The target is a DUF732 domain-containing protein from Mycobacterium, possibly a single domain of it: MGVYLSRDKTATSPGPQTVTISASSAAIAPADGADAQFLSLLDGYGIKDNGKAAIRQRFMELGHHTCFLLLPPRPQSLELTVNNILSAQDQDTAAGNRWPMRFTHDDAEHLAQSAITAYCPSAQK

The starting binder is a nanobody, numbered sequentially along its chain: QVQLVESGGGLVQAGGSLRLSCAASGFTSRFLIMAWYRQAPGKEREWVAAILTDGSATKYADSVKGRFTISRDNAKNTVYLQMNSLKPEDTAVYYCYVLAGDSYWGQGTQVTVSA

The two are predicted to dock like this:
């Protein structure tokens, strides 16, 4: 009973052209509302995937993992999650999967904060 | 529409085992985290175990680590809690939790462990 019905109509309206926005043609799987919010926040911070679906998926995976680490039990520190993001880029580069930009500490922190906002707002910031 | 259905609770003697299931249906968002919480009479709800939906990580409360195992079947959108070596202090209502865009809670299933 906790889900209010007003959200149920967002994608079912056949009239609005915004329902057909390229989300269905670009993603390996359709992004849900939280994933869309997360990616929009990253875009606002200048964190780019340059249209590469594999990079977008990698960013979402890192955001999901950030929230998992921050939620109970035994929540980890935000700084640990930031360092994990930076380490993931180094591992991907070594494996030949270069990201479109070299993350600074600030970039990784913004990804982590975007994940908190989109996926787990109850987590420590 | 959105439903979380827990099953597998019941009465069991100390040292015994139970397997809880939580089937999720009616969701339009991809599941991020699935978990089990429990609430004993007169106590606050506490976290028991969680799993990241891609299977890459699990977490356990210290009180259940080594005895309980969380797992999932993504094809069925179902999370399981295998509870072994049960103790009377494990007596509680066990709640399924899903993070999928929002937080969702099941109605709970009673687990009672007798001495």
């Amino acid at each position: 009973m906790g889900v209010y019905l007003s959200r149920d109509k967002t994608a079912t309206s056949p009239g609005p052209q915004t329902v057909t926005i390229s989300a269905s043609s670009a993603a390996i799987a359709p992004a849900d509302g939280a994933d869309a919010q997360f990616l929009s926040l990253l875009d606002g911070y200048g964190i780019k995937d340059n249209g590469k679906a594999a990079i977008r998926q990698r960013f979402m995976e890192l955001g999901h993992h950030t929230c998992f680490l921050l939620l109970p039990p035994r929540p980890q520190s935000l700084e640990l999650t930031v360092n994990n993001i930076l380490s993931a880029q180094d591992q991907d580069t070594a494996a030949g999967n270069r990201w479109p930009m070299r993350f600074t500490h600030d970039d990784a922190e913004h990804l982590a904060q975007s994940a908190i906002t989109a996926y787990c707002p109850s987590a420590q910031k | 529409q959105v439903q979380l259905v827990e099953s597998g609770g019941g009465l069991v003697q100390a040292g015994g085992s139970l397997r809880l299931s939580c089937a999720a249906s009616g969701f339009t968002s991809r599941f991020l985290i699935m978990a089990w919480y429990r609430q004993a009479p007169g106590k606050e709800r506490e976290w028991v175990a969680a799993i990241l939906t891609d299977g890459s990580a699990t977490k356990y409360a210290d009180s259940v680590k080594g005895r309980f195992t969380i797992s999932r079947d993504n094809a069925k959108n179902t999370v399981y809690l295998q509870m072994n070596s049960l103790k009377p202090e494990d007596t509680a209502v066990y709640y399924c939790y899903v993070l999928a865009g929002d937080s969702y809670w099941g109605q709970g299933t009673q687990v009672t462990v007798s001495a």

Every structure and every effect on binding described here is a computed prediction rather than a measurement.

## Candidate 1: L32N/A57E

Two nonpolar binder residues become polar: L32 in CDR1, which rests against target H64 and Y119, and A57 in CDR2, which lies on target F68. The pair is predicted to be harmless but brings no gain, and is not kept. In a shifted pose, E57 stays on F68 and hydrogen-bonds to target H65, while N32 only grazes H64. The new bond may offset the lost packing.

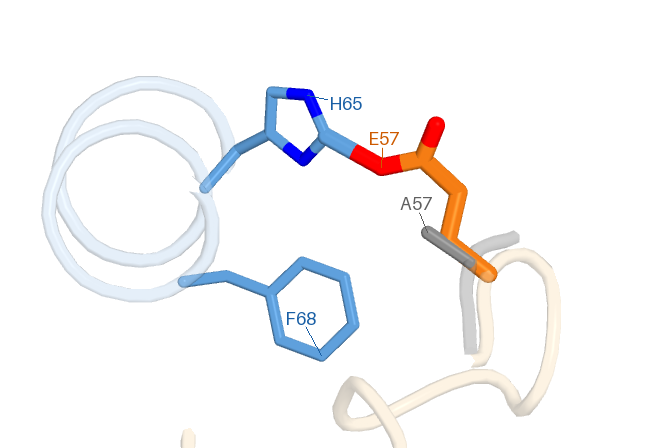
A57E beside target H65 and F68, with the old side chain in gray, the new one in orange and target residues in blue. These views use one predicted model apiece and draw its polar contacts as dashes; the text goes by what most predictions agree on, which may be fewer bonds.

## Candidate 2: R30Y/L32R

Both replacements fall in CDR1. Besides L32, they remove R30, which has a salt bridge to target D35 and a backbone hydrogen bond to target D32. Predicted binding is about the same, so the starting design stays. The binder docks differently, with Y30 against target H64 and R32 brushing target V19, apparently trading one set of contacts for a comparable one.

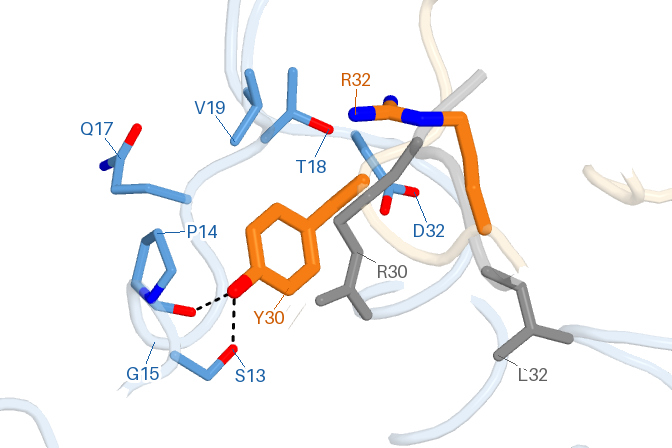
R30Y/L32R with target residues including P14, Q17, V19 and D32.

## Candidate 3: L32E/L99Y

An acid replaces binder L32, and a tyrosine replaces L99, a CDR3 residue in faint contact with target L71 and Y119. This candidate is expected to be a weaker binder and is dropped. No reliable pose emerges, so either the charge or the larger ring could be responsible.

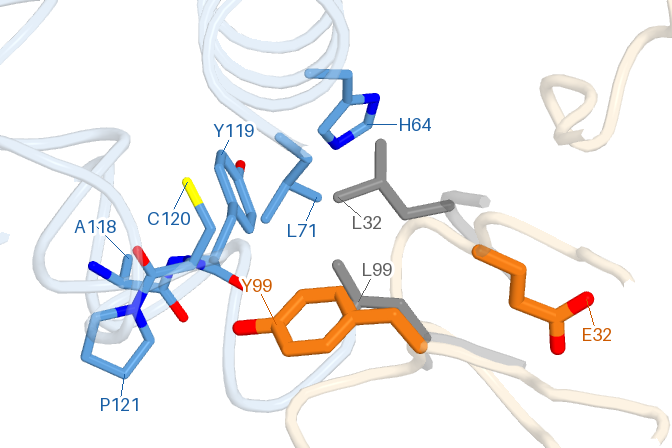
L32E/L99Y with target H64, L71, Y119 and C120.

## Candidate 4: L32I/I33D

Binder position 32 stays hydrophobic, while its neighbor I33, which sits against target F68, becomes aspartate. The combination is predicted to be harmful. Its pose is uncertain, but I33D is the likelier cause, since a carboxylate is costly to strip of water beside a nonpolar ring.

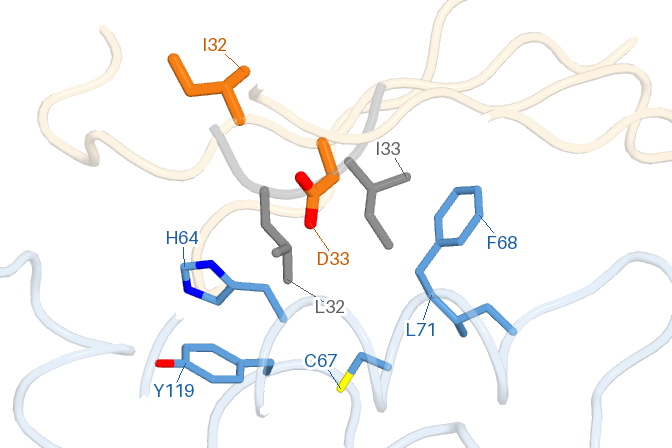
L32I/I33D with target H64, C67, F68, L71 and Y119.

## Candidate 5: I51A/K59P/L99N

Binder I51 and L99 only skim the target. K59 in CDR2, however, lies against target F68 and P73 and hydrogen-bonds to the backbone of F68, L71 and P73. A weaker binder is expected. There is no dependable pose to inspect, but proline cannot donate hydrogen bonds, which makes K59P a plausible cause. I51A could also loosen the nanobody's own core.

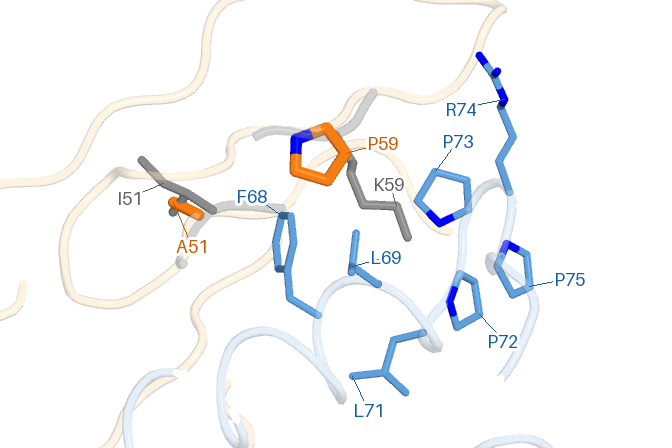
I51A/K59P with target F68, L69 and the loop from L71 to P75.

## Candidate 6: L99F/G101R/Y104S

These replacements rework CDR3, where L99 touches the target lightly and G101 and Y104 make no lasting contact. Together they are predicted to be harmful, and the binder cannot be placed with confidence. The old contacts do not explain this, although the loop's shape may have changed.

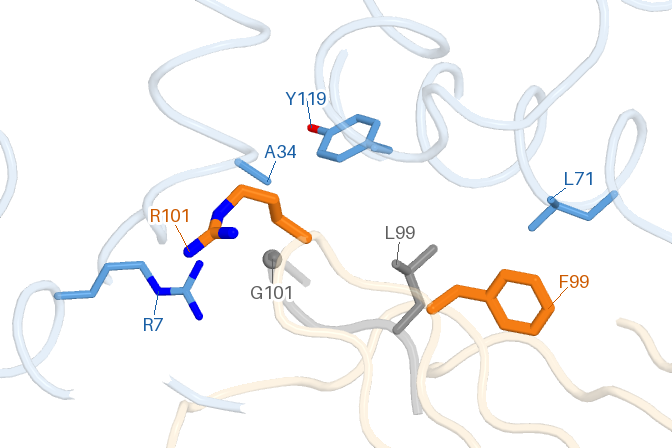
L99F/G101R with target R7, A34, L71 and Y119.

## Candidate 7: L32Y/L52Y/K59F

Aromatic rings replace binder L32, the hydrogen-bonding K59, and L52, a CDR2 residue nestled against target H65 and F68. The result is expected to be a weaker binder. With no trustworthy pose, the cause is a guess: the rings may crowd F68, and phenylalanine cannot supply lysine's bonds to the target backbone.

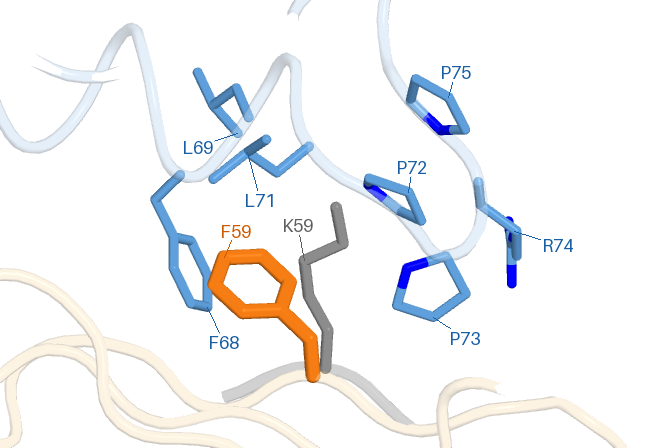
K59F with target F68, L69, L71 and P73.

## Candidate 8: S29Y/A50G

S29 in CDR1, which just reaches target D32, grows larger, while A50 in CDR2 loses the methyl group that meets target F68. Predicted binding hardly changes, and neither replacement is kept.

As the pose shifts, G50 nearly leaves F68, but binder Y29, F31, Y37 and L99 settle against target A34, H64, P73 and L71, respectively. Binder L32 leaves H64, framework W47 leaves target P72, and framework D62 loses its salt bridge to target R74. The gains and losses seem to cancel.

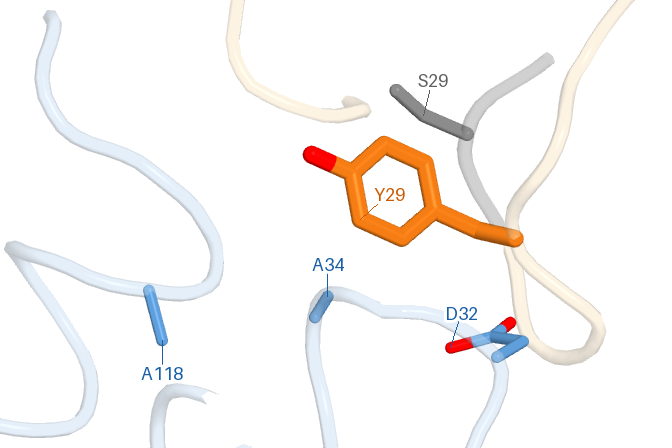
S29Y with target D32, A34 and A118.

## Candidate 9: D102W

A bulky tryptophan replaces D102, a CDR3 residue with no consistent target contact. This replacement alone is predicted to be harmful and leaves the pose unresolved. No lost contact accounts for it, so the aspartate may matter through loop shape or charge.

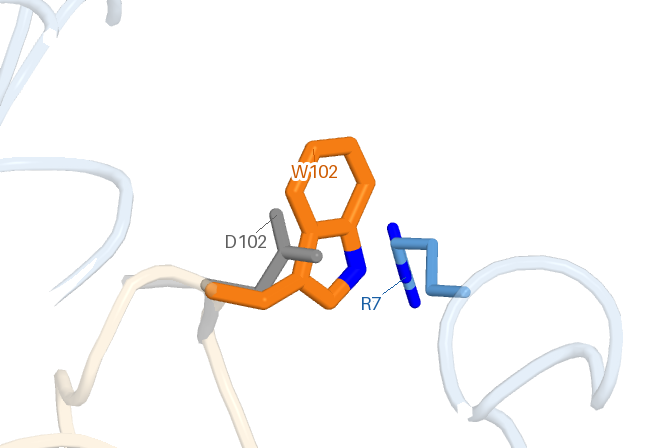
D102W with target R7.

## Candidate 10: R30N/S103E

Binder R30, the salt-bridge partner of target D35, becomes a shorter, neutral amide. S103 in CDR3, which has no regular partner, becomes acidic. This candidate is expected to be a far stronger binder and becomes the best design so far.

N30 keeps the backbone bond to target D32, rests against that residue, and hydrogen-bonds to target D35 and the backbone of target P30. In the shifted pose, binder S29 bonds to D32 and binder F31 meets target H64 and C67, while L32 leaves H64. E103 finds no stable partner. Asparagine probably lets CDR1 sit more snugly, though neither replacement is tested alone.

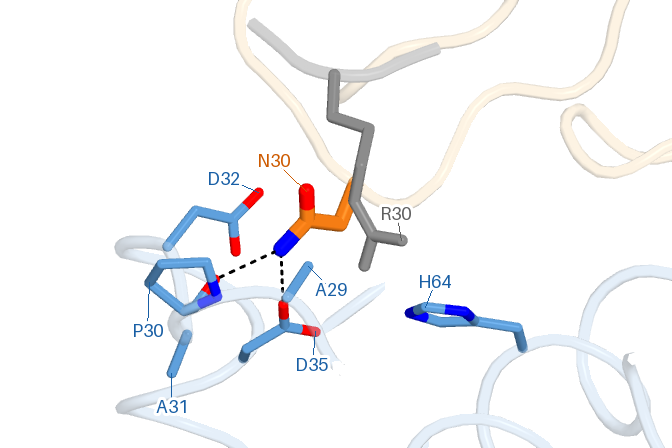
R30N with target P30, D32, D35 and H64.

## Candidate 11: L32K/T53V/S56D

In the best design so far, L32 and the CDR2 residue T53 have no persistent target contact, and S56 only brushes target T20 and S22. The set is predicted to be helpful and is carried forward. The pose shifts, yet K32 and V53 remain unengaged and D56 merely grazes target P14. These contacts do not explain the gain or single out any replacement.

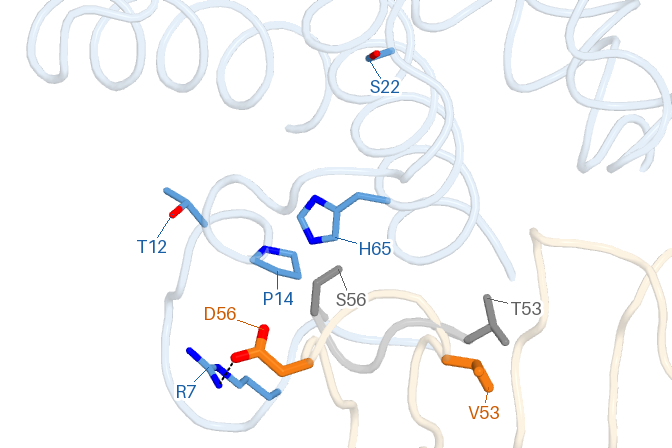
T53V/S56D with target R7, T12, P14, S22 and H65.

## Candidate 12: I33M/L52T/D54L

All of these binder positions face one target helix. I33 touches F68, L52 spans H64, H65 and F68, and D54 in CDR2 both leans on and hydrogen-bonds to H64. A far weaker binder is expected, and no convincing pose is found. Threonine offers less nonpolar surface and a leucine side chain cannot hydrogen-bond, so several losses may add up.

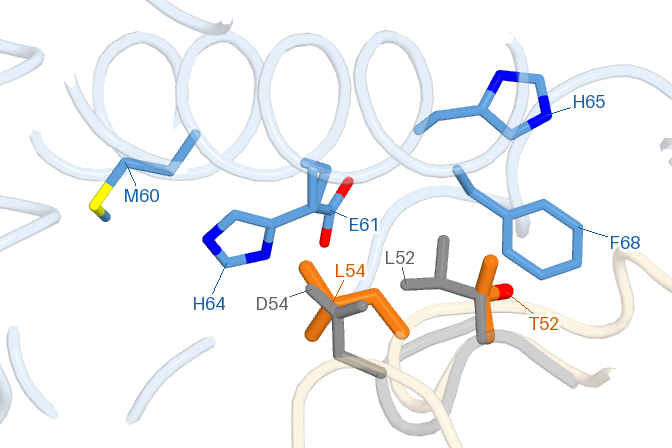
L52T/D54L with target M60, E61, H64, H65 and F68.

## Candidate 13: N30H/D54H/K59I

Each binder residue replaced here makes hydrogen bonds: N30 to target D32 and D35, D54 to target H64, and K59 to the target backbone. The change is predicted to be very harmful. In a different pose, H30 keeps only the backbone bond to D32, H54 loses steady contact, and I59 touches target F68 without bonding. Packing alone seems unable to stand in for these polar links.

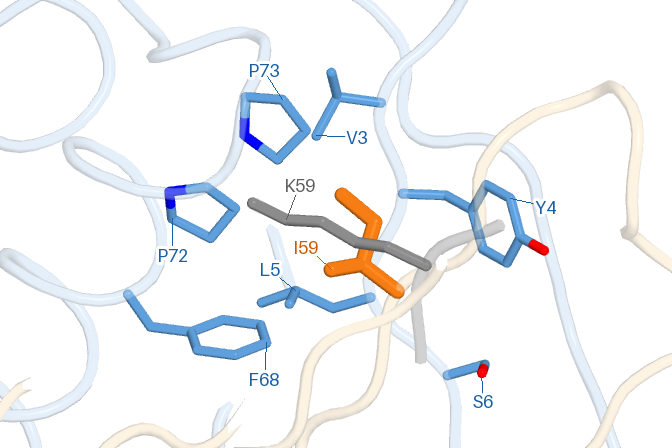
K59I with target Y4, L5, F68, P72 and P73.

## Candidate 14: I33T/I51L

Binder I33, seated on target F68, becomes smaller and more polar, while I51, which scarcely reaches that ring, changes its branching. This candidate is expected to be a far weaker binder and has no reliable pose. Like candidates 4 and 12, it suggests that isoleucine suits position 33, though that residue is never changed alone.

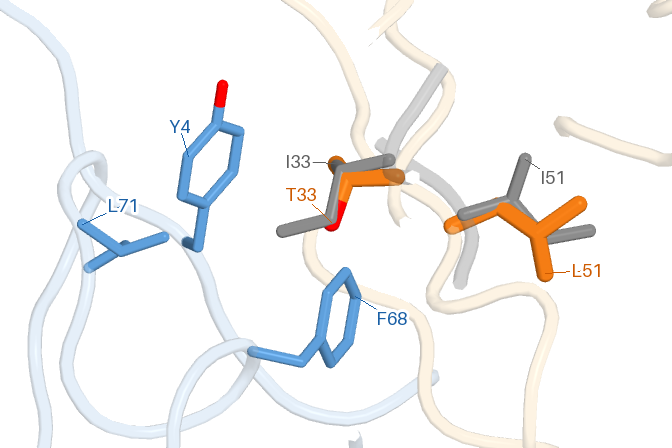
I33T/I51L with target Y4, F68 and L71.

## Candidate 15: S29G

Binder S29, now hydrogen-bonded to target D32, loses its side chain. The replacement is predicted to be helpful and joins the best design so far.

G29 only skims D32, and binder N30 loses its bond to target D35. However, the shifted pose brings binder I33 onto target C67 and W47 onto target P72, and K59 gains a bond to the backbone of target L69. Glycine's flexibility may let the binder trade bonds at the edge for a closer fit at the center.

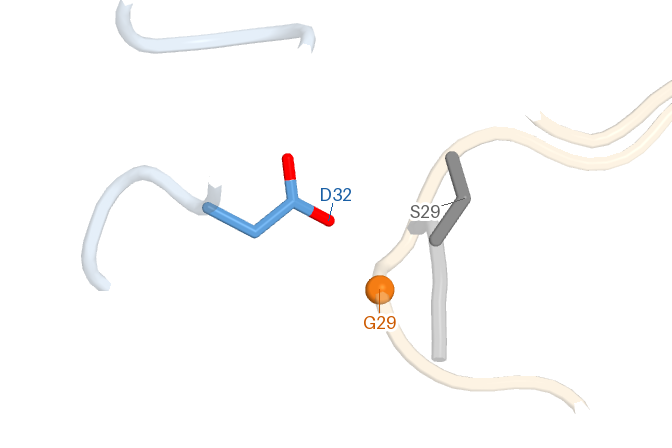
S29G with target D32.

## Candidate 16: F31Y

A hydroxyl is added to F31, the CDR1 ring that lies against target H64, C67 and Y119. This is predicted to be very harmful and is not kept. Y31 still meets H64 and Y119 but loses C67, and the shifted pose also parts binder I33 from C67 and K59 from target L69. The site probably has no room for the hydroxyl, or no partner for it.

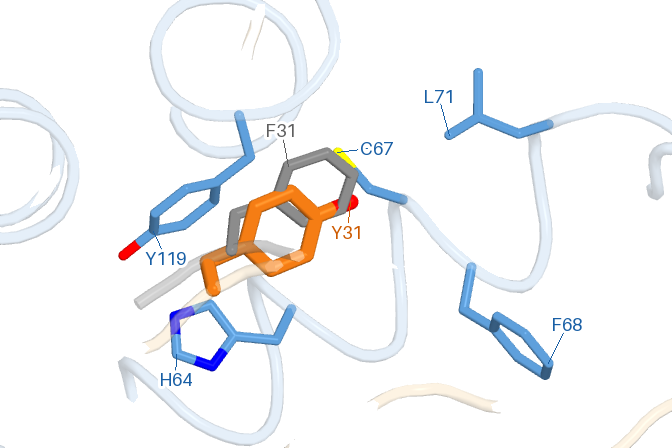
F31Y with target H64, C67, F68, L71 and Y119.

## What the predictions favor

The best design overall carries S29G/R30N/L32K/T53V/S56D/S103E: QVQLVESGGGLVQAGGSLRLSCAASGFTGNFKIMAWYRQAPGKEREWVAAILVDGDATKYADSVKGRFTISRDNAKNTVYLQMNSLKPEDTAVYYCYVLAGDEYWGQGTQVTVSA

It is expected to be a far stronger binder than the starting nanobody, and its interface is modelled with confidence.

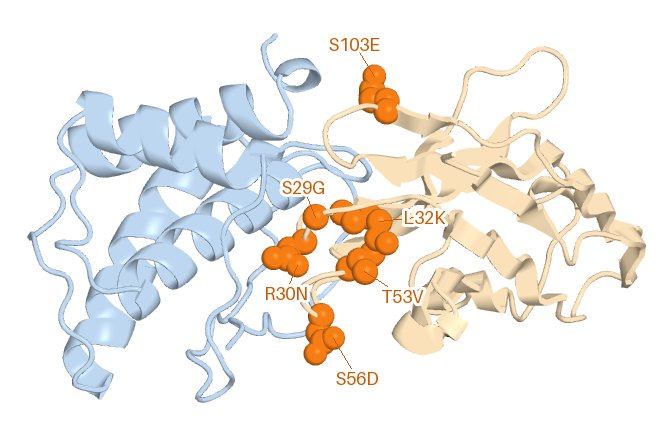
The final complex, with the target in pale blue, the binder in pale orange and side chains that differ from the start as orange spheres.

The predictions favor a closely fitted nonpolar surface against the target helix from H64 to F68. On the binder, this means phenylalanine at 31 and aliphatic side chains at I33, L52 and A57 around target F68. To the sides, binder W47 covers target P72 and P73, and binder L99 meets target C120.

They also favor hydrogen bonds bordering that patch, from aspartate at binder position 54 to target H64, and from a long lysine at 59 to the backbone of target F68, L69, L71 and P73. In CDR1, glycine at 29 alongside asparagine at 30 fares best, while position 32 can accept polar or positively charged side chains.

The predictions argue against tyrosine at binder position 31 and tryptophan at 102, each tested alone. With less certainty, because the replacements come in groups, they also discourage polar residues at 33, tyrosine or threonine at 52, loss of hydrogen bonding at 54 or 59, and replacement of L99.